Biochemist: The target is a DUF1844 domain-containing protein from Actinomycetota.

Target sequence: MSLWTPDGERPVPPKQSTTQPSSSPTAAQAAPQSASVRGQGGAAIEVTPELAEALATAGIDVATLSPEQIAEATQMLAEMGRVRQEMLAVPASEIVANHLMGIYELGAIHLGENPPNFAEATIAIEALRAVLDRLSGKFADAEPVLRQALTQLQQVFVELKEQVEARPGSPADESDDPDA

Starting minibinder: GKIEEIFRLFIKFRFLIFKRLIQGPNPEEDEEIEKIYKKLVKLIEEYGGYYAKKELKYVNFLYNYYVKN

Predicted complex (target, then binder):
Amino acid sequence: MSLWTPDGERPVPPKQSTTQPSSSPTAAQAAPQSASVRGQGGAAIEVTPELAEALATAGIDVATLSPEQIAEATQMLAEMGRVRQEMLAVPASEIVANHLMGIYELGAIHLGENPPNFAEATIAIEALRAVLDRLSGKFADAEPVLRQALTQLQQVFVELKEQVEARPGSPADESDDPDA
Amino acid sequence: GKIEEIFRLFIKFRFLIFKRLIQGPNPEEDEEIEKIYKKLVKLIEEYGGYYAKKELKYVNFLYNYYVKN
């Protein structure tokens, strides 16, 4: 459900970066000399087991990297660690609430089409409702806004359905009401 | 904390923007969008974290595309 954006990215990127972001470490793919693994070169950056494991997971033998590439990979791993720590410092409910706003936006976009796409909007509305029902009370200060968003989608859906059904010759077999 | 405030303002900002999309502009809500936008930019710049700065690109896109366009 790509939102209409000038960049053509998939749905507006959320704040998450704990899983490998789509920015692949191209710098980690360079295949220079492995001088940094010669042992104690004084200026060589220590290759930690964590760095070696991360590189091995990407299919990169650390022995093939130059000291400059090892330094760059070390900095990238540290940056990923900082992002992870920032996310761990935020309650999961806040992060989930932000993802639920993406689902709300999906529903709004489909209802804003001409003609409205009721079938696709139903998917978003039902997903948002299901999460809010299961996690009722878990969103603290965000919960009122999330509930307003769900209610608004449900109201707009019904209003648009009534407008379509009031037109002469409208199809009578439109999709079900999403708040059932 | 500051990051939780950023998330809450971002949620409200996104709600108002997309409500505007499907129900049309409202002068009082447009004023609130402006206030929230300015506060979000300020808080994200003060916080300075990688995660919050990544969200700033989306905040600017939403504002410029849906409010100012």
């Amino acid at each position: 459900m790509s939102l209409w954006t000038p960049d053509g990215e998939r749905p507006v990127p959320p704040k998450q970066s704990t899983t490998q972001p789509s920015s692949s470490p191209t710098a980690a793919q360079a295949a220079p000399q492995s001088a940094s693994v010669r042992g104690q070169g004084g200026a060589a950056i220590e290759v930690t087991p964590e760095l070696a494991e991360a590189l091995a997971t990407a299919g990169i033998d650390v022995a093939t990297l130059s000291p400059e590439q090892i330094a760059e990979a070390t900095q990238m791993l540290a940056e990923m660690g900082r992002v992870r720590q920032e996310m761990l410092a935020v309650p999961a409910s806040e992060i989930v609430a932000n993802h639920l706003m993406g689902i709300y936006e999906l529903g709004a976009i489909h209802l804003g089409e001409n003609p409205p796409n009721f079938a696709e909007a139903t998917i978003a509305i039902e997903a948002l409702r299901a999460v809010l029902d299961r996690l009722s009370g878990k969103f603290a200060d965000a919960e009122p806004v999330l509930r307003q968003a769900l209610t608004q989608l449900q109201q707009v859906f019904v209003e648009l359905k009534e407008q379509v059904e009031a037109r002469p010759g409208s199809p009578a077999d439109e999709s079900d009401d999403p708040d059932a | 904390g500051k990051i939780e405030e950023i998330f809450r303002l971002f949620i409200k900002f996104r709600f108002l923007i997309f409500k505007r999309l499907i129900q049309g502009p409202n002068p009082e809500e447009d004023e609130e969008i402006e206030k929230i936008y300015k506060k979000l930019v300020k808080l994200i710049e003060e916080y300075g974290g990688y995660y919050a700065k990544k969200e700033l690109k989306y905040v600017n896109f939403l504002y410029n595309y849906y409010v100012k366009n």

Structural biologist: Every structure and outcome here reflects how a prediction model sees the interface, and none comes from a lab measurement.

Biochemist: What happens when the binder's leucine 21 goes to alanine?

Structural biologist: The ranking is about the same. Leu21, on the binder's first helix, only grazes the target's Ala108, and alanine only grazes the target's Trp4. The binder shifts, and its Ile22 loses contact with the target's Gln152. The leucine seems to contribute little, and the starting sequence remains the working design.

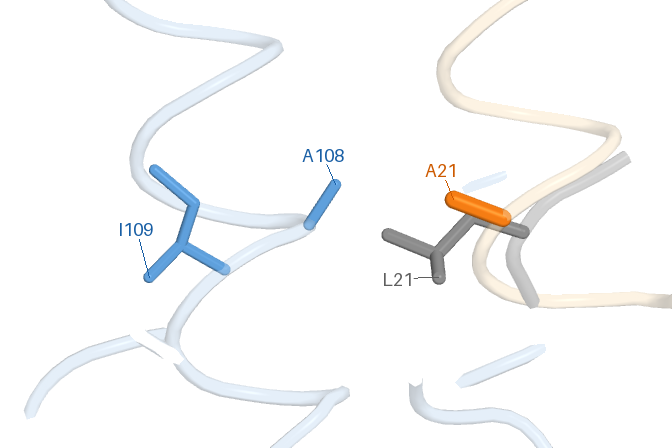
Leucine 21 to alanine near the target's Ala108 and Ile109, with the old side chain in gray, the new one in orange and target residues in blue. Throughout, dashed lines are the polar contacts of just the one model drawn; the text follows the consensus of the predictions, so the two can differ.

Biochemist: And glutamate 4 to aspartate?

Structural biologist: There is no real predicted gain or loss. Early in the first helix, Glu4 rests against Pro91 in a target loop. The shorter aspartate gives up that contact and lies near the target's Glu94, another negative charge, while the binder's Tyr50 picks up the target's Glu79. The edit is not kept.

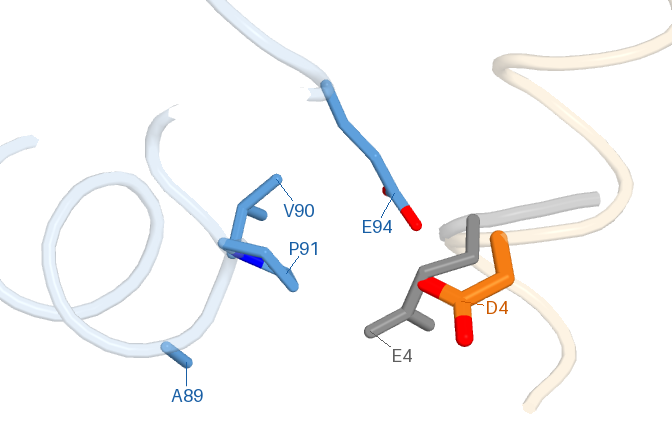
Glutamate 4 to aspartate, with the target's Ala89, Val90, Pro91 and Glu94.

Biochemist: What about glycine 49 to histidine?

Structural biologist: It ranks about level, so the working design stands. This loop glycine hardly reaches the target's Glu86, whereas histidine packs against the target's Glu79. But the binder moves: its Arg14 loses a hydrogen bond to the target's Asn98, and its Tyr50 loses both packing on the target's Val83 and a backbone hydrogen bond to Glu86. The new contact may simply offset those losses.

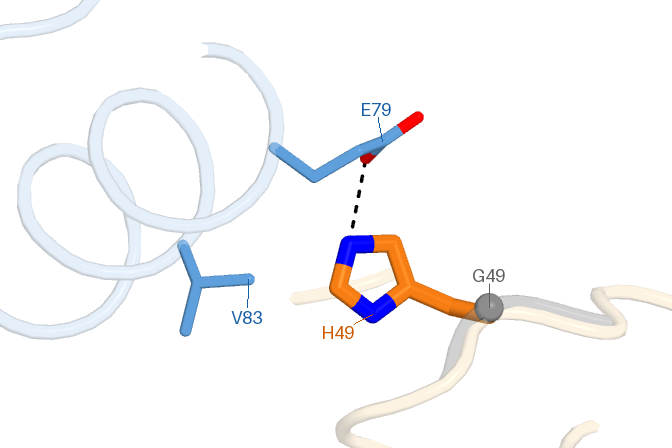
Glycine 49 to histidine beside the target's Glu79 and Val83, with the old binder overlaid on the new pose.

Biochemist: Suppose leucine 21 to alanine comes with alanine 52 to proline.

Structural biologist: That variant is more likely to bind, by the model, and becomes the working design with both edits. Neither Ala21 nor position 52, in the third helix, holds a steady target contact. The binder resettles so that its Tyr47 packs against and hydrogen-bonds to the target's Glu86, while its Tyr50 and Tyr51 lose their backbone hydrogen bonds to that residue. Its Ile22 again lets go of the target's Gln152.

Since Ala21 alone is neutral, the proline seems to matter, by itself or in combination. Proline restricts the backbone and might adjust how the third helix begins, but the contacts don't establish that.

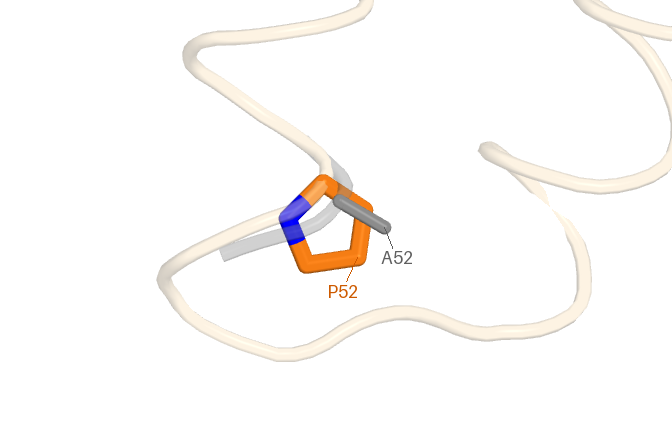
Alanine 52 to proline, with the old binder overlaid on the new pose and no target residue near enough to draw.

Biochemist: How does isoleucine 22 to leucine do?

Structural biologist: It is a predicted gain, and Leu22 joins the working design. Late in the first helix, Ile22 packs against the target's Ala108 and Val156. Leucine keeps only Ala108, in a shifted pose, so added contact is not the explanation. Leucine branches farther from the backbone and generally suits a helix better, which may help while keeping the position hydrophobic.

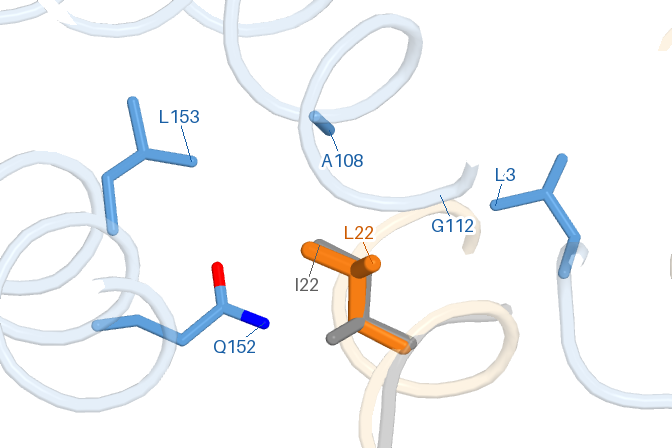
Isoleucine 22 to leucine among the target's Leu3, Ala108, Gly112, Gln152 and Leu153, with the old binder overlaid on the new pose.

Biochemist: Now take phenylalanine 7 to serine, tyrosine 50 to proline and glutamate 55 to aspartate together.

Structural biologist: This variant ranks higher, and all three edits carry forward. In the first helix, Phe7 leans on the target's Val90, whereas serine hydrogen-bonds to the target's Glu94 and Asn98. A small hydroxyl plausibly suits those polar neighbors.

In the third helix, Tyr50 has packing on the target's Val83 and, in this comparison, a backbone hydrogen bond to Glu86. Proline lacks that bond but fits against the target's Arg82, Val83 and Glu86, and the binder's Tyr51 gains packing on Glu86 too. Position 55 has no steady target contact either way. No variant separates these edits, so none can take the credit alone.

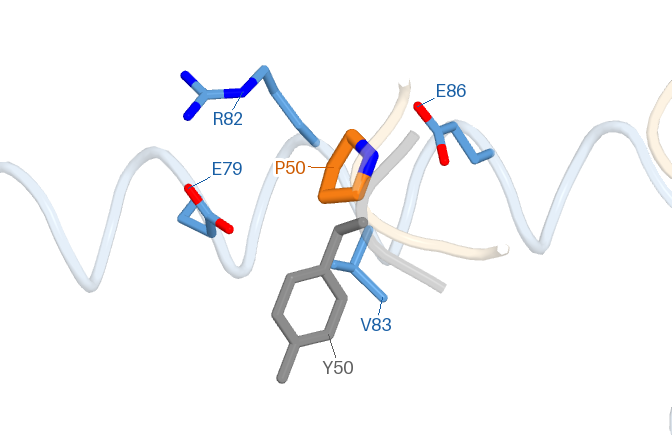
Tyrosine 50 to proline, with the target's Glu79, Arg82, Val83 and Glu86.

Biochemist: What comes of phenylalanine 10 to tyrosine with phenylalanine 15 to threonine?

Structural biologist: A large predicted loss, and the pair is dropped. The model cannot place the binder with confidence, so there are no new contacts to read. In the working design, Phe10 just brushes the target's Asn98, but Phe15, midway along the first helix, nestles among the target's Tyr104, Val145, Gln148, Ala149 and Gln152. A small, polar threonine would fill that site poorly, making it the likelier cause, though the edits are not separated.

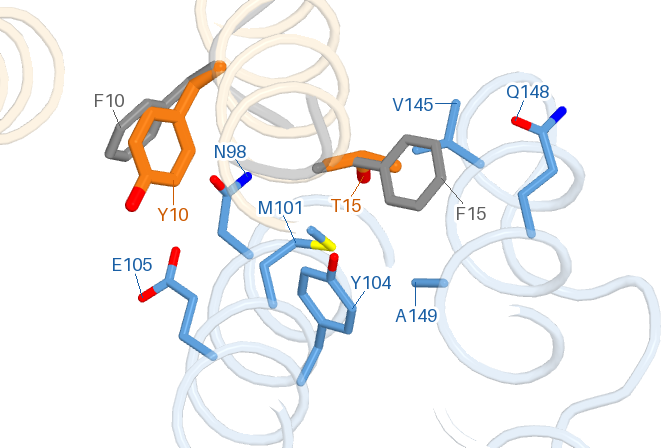
Phenylalanine 15 to threonine and phenylalanine 10 to tyrosine, overlaid on the earlier pose near the target's Asn98, Met101, Tyr104, Glu105, Val145, Gln148 and Ala149.

Biochemist: And phenylalanine 15 to lysine on its own?

Structural biologist: It is expected to be a much weaker binder, again without a reliable pose, and is set aside. Here the position is isolated. Lysine is long, but it puts a charge where the ring lies against the target's Tyr104, Val145 and Ala149. I infer that this site needs nonpolar bulk.

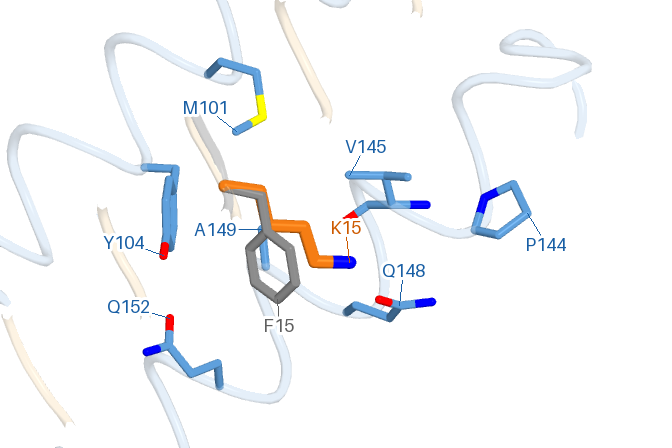
Phenylalanine 15 to lysine, overlaid on the earlier pose with the target's Met101, Tyr104, Pro144, Val145, Gln148, Ala149 and Gln152.

Biochemist: What about glutamate 4 to alanine plus lysine 12 to arginine?

Structural biologist: The variant ranks far lower, and neither edit stays. The binder adopts a different pose. Position 4 leaves the target's Pro91 for packing and a backbone hydrogen bond with the target's Glu86. Lys12, also on the first helix, scarcely meets the target's Val145, while arginine forms a salt bridge with the target's Asp141. These contacts look reasonable and don't explain the drop, a reminder that a new salt bridge need not improve the whole complex.

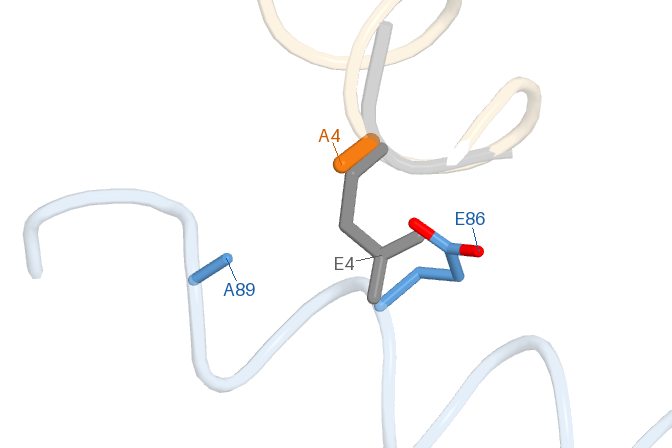
Glutamate 4 to alanine near the target's Glu86 and Ala89, with the old binder overlaid on the new pose.

Biochemist: How does phenylalanine 15 to leucine compare?

Structural biologist: It is about as likely to bind, by the model, so Phe15 stays. Leucine keeps the packing against the target's Tyr104, Val145, Gln148 and Ala149, loses Gln152, and adds a backbone hydrogen bond to Tyr104. Elsewhere, the binder's Phe18 loses the target's Ile109, while its Ile3 and Tyr47 gain contacts with the target's Glu86, and its Tyr51 with Val83. A sizable hydrophobic side chain appears to be enough at 15, even without a ring.

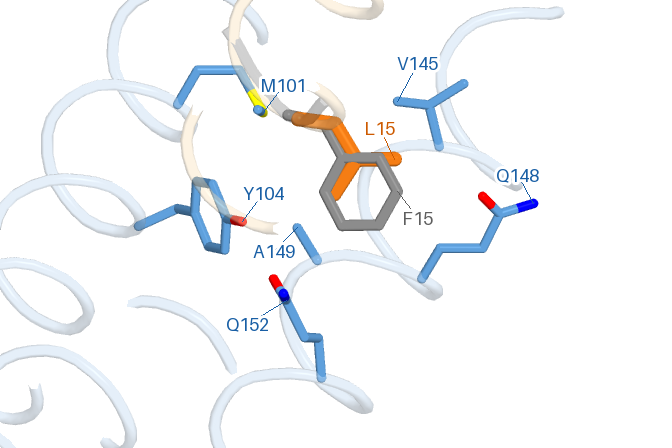
Phenylalanine 15 to leucine, with the target's Met101, Tyr104, Val145, Gln148, Ala149 and Gln152.

Biochemist: Consider phenylalanine 18 to asparagine, lysine 19 to tyrosine and tyrosine 58 to lysine.

Structural biologist: The set is a predicted loss and is not adopted. On the first helix, Phe18 covers the target's Tyr104, Glu105, Ala108 and Ile109, and the smaller, polar asparagine no longer reaches Ile109. Tyr19 matches Lys19, with a backbone hydrogen bond to the target's Tyr104 and packing on Gln152. On the third helix, Tyr58 packs against and hydrogen-bonds to the target's Glu105. Lysine makes a salt bridge there instead, but also approaches the target's positively charged Arg10.

As the pose shifts, the binder's Gln23 loses the target's Val156, though its Arg8 gains a salt bridge to the target's Glu94, and its Ile3 and Tyr47 gain contacts with Glu86. Reduced hydrophobic cover and charge repulsion could both contribute.

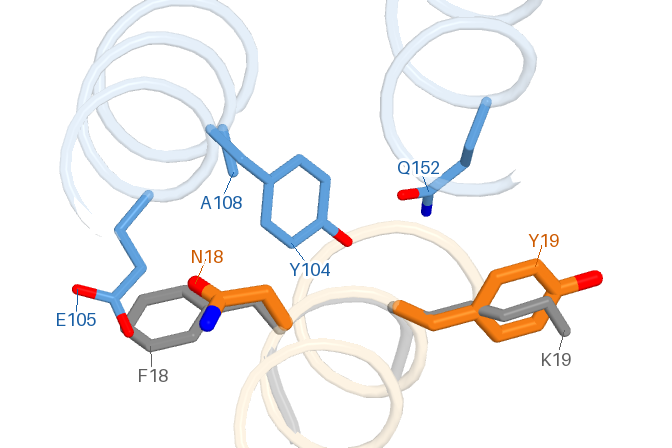
Phenylalanine 18 to asparagine and lysine 19 to tyrosine by the target's Tyr104, Glu105, Ala108 and Gln152, with the old binder overlaid on the new pose.

Biochemist: And isoleucine 11 to serine with tyrosine 51 to asparagine?

Structural biologist: That design is far less likely to bind, by the model, and is discarded. Ile11, on the first helix, sits against the target's Ala97, Asn98, Met101 and Val145. Tyr51, on the third, packs on the target's Glu86 and Met87, with a backbone hydrogen bond to Glu86. The variant docks differently, with serine merely skimming the target's Glu94 and Asn98, and asparagine its Met1. Both edits strip nonpolar surface from the interface, and either could be responsible.

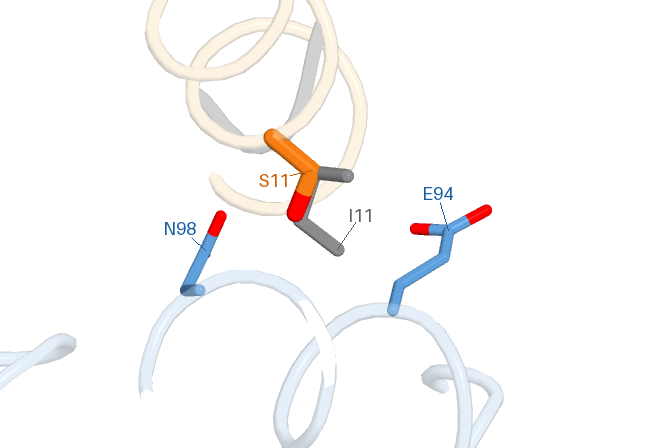
Isoleucine 11 to serine near the target's Glu94 and Asn98, with the old binder overlaid on the new pose.

Biochemist: What about phenylalanine 15 to arginine and tyrosine 47 to leucine?

Structural biologist: They rank much lower, and the working design is unchanged. No dependable pose emerges. Tyr47, on the second helix, normally lies against the target's Glu86, and replacing it may cost something. But arginine, like lysine, brings a charge to the largely nonpolar site of Phe15, which I suspect matters more.

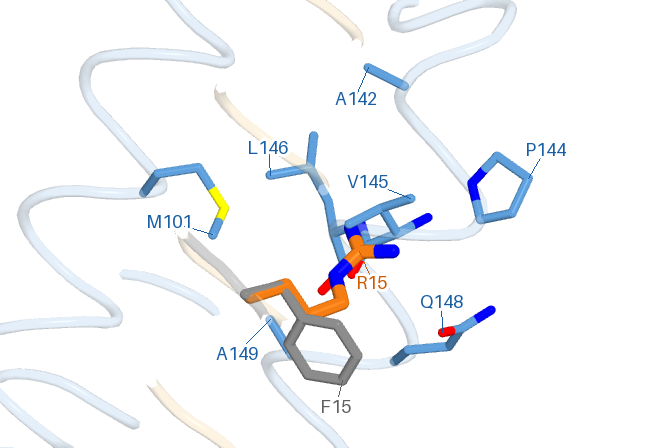
Phenylalanine 15 to arginine, overlaid on the earlier pose with the target's Met101, Ala142, Pro144, Val145, Leu146, Gln148 and Ala149.

Biochemist: And arginine 14 to histidine alongside phenylalanine 15 to arginine?

Structural biologist: The predicted loss is large, and both edits are left behind. The binder's Arg14 normally hydrogen-bonds to the side chain and backbone of the target's Asn98, packs on Met101 and Glu105, and forms a salt bridge with Glu105. In the variant's different pose, the two positions roughly trade partners. Arg15 takes the target's Asn98 and Glu105, while His14 packs on the target's Tyr104 and Ala149 and hydrogen-bonds to Tyr104. That polar patch seems to attract arginine, but supplying it from the neighboring position apparently cannot replace the original arrangement.

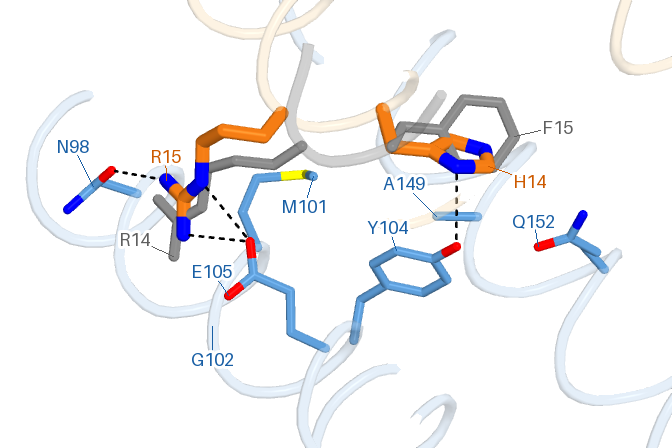
Arginine 14 to histidine and phenylalanine 15 to arginine, with the target's Asn98, Met101, Gly102, Tyr104, Glu105, Ala149 and Gln152.

Biochemist: How do serine 7 to threonine, phenylalanine 15 to leucine and glutamine 23 to serine fare?

Structural biologist: This variant is expected to be a weaker binder and is not kept. It sits differently on the target. Position 7 exchanges hydrogen bonds to the target's Glu94 and Asn98 for packing on Met87 and Val90. Leu15 keeps the target's Val145 but otherwise moves to Met101 and Ala142. Position 23, late in the first helix, swaps packing on the target's Val156 for a hydrogen bond to Gln148. Since Leu15 alone is tolerated, the other edits or the combination probably account for the loss.

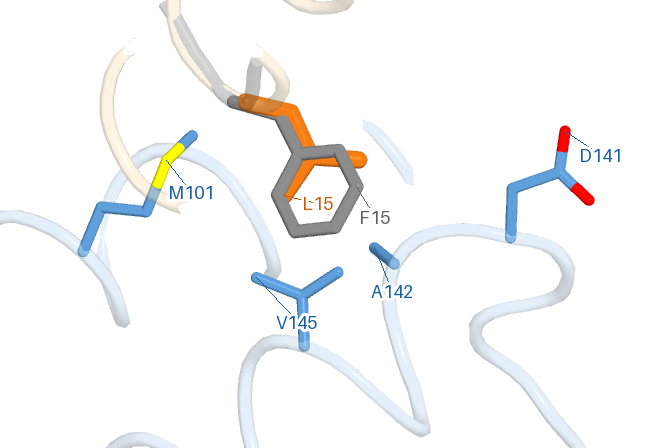
Phenylalanine 15 to leucine near the target's Met101, Asp141, Ala142 and Val145, with the old binder overlaid on the new pose.

Biochemist: Which design comes out best overall?

Structural biologist: The working design carrying Ser7, Ala21, Leu22, Pro50, Pro52 and Asp55. It ranks far higher than the start, and its predicted interface is confident.

Final sequence: GKIEEISRLFIKFRFLIFKRALQGPNPEEDEEIEKIYKKLVKLIEEYGGPYPKKDLKYVNFLYNYYVKN

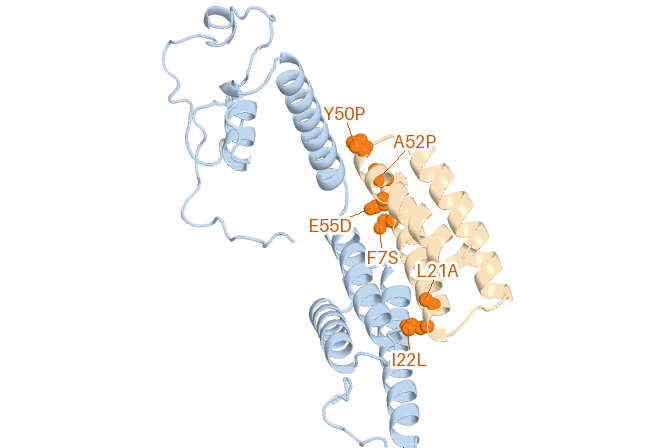
The whole final complex, with the target in pale blue, the binder in pale orange and side chains that differ from the start as orange spheres.

Biochemist: So what does this target want from a binder?

Structural biologist: The predictions favor a first helix with a hydrophobic face: Ile11 against the target's Ala97, Met101 and Val145, phenylalanine or leucine at 15 against Tyr104, Val145 and Ala149, Phe18 against Ala108 and Ile109, and Leu22 against Ala108 and Leu111. Polar contacts flank it, with the binder's Arg14 engaging the target's Asn98 and Glu105, its Ser7 reaching Glu94 and Asn98, and its Arg8 pairing with Asp141. The binder's Tyr47, Pro50 and Tyr51 gather around the target's Glu86, and its Tyr58 meets Glu105.

The clearest thing to avoid is a charge at binder position 15. The predictions also lean against small polar residues at 11, 15, 18 and 51, and against replacing Arg14, though that evidence comes from combined edits. They favor preserving this pose and its packing over adding isolated polar contacts.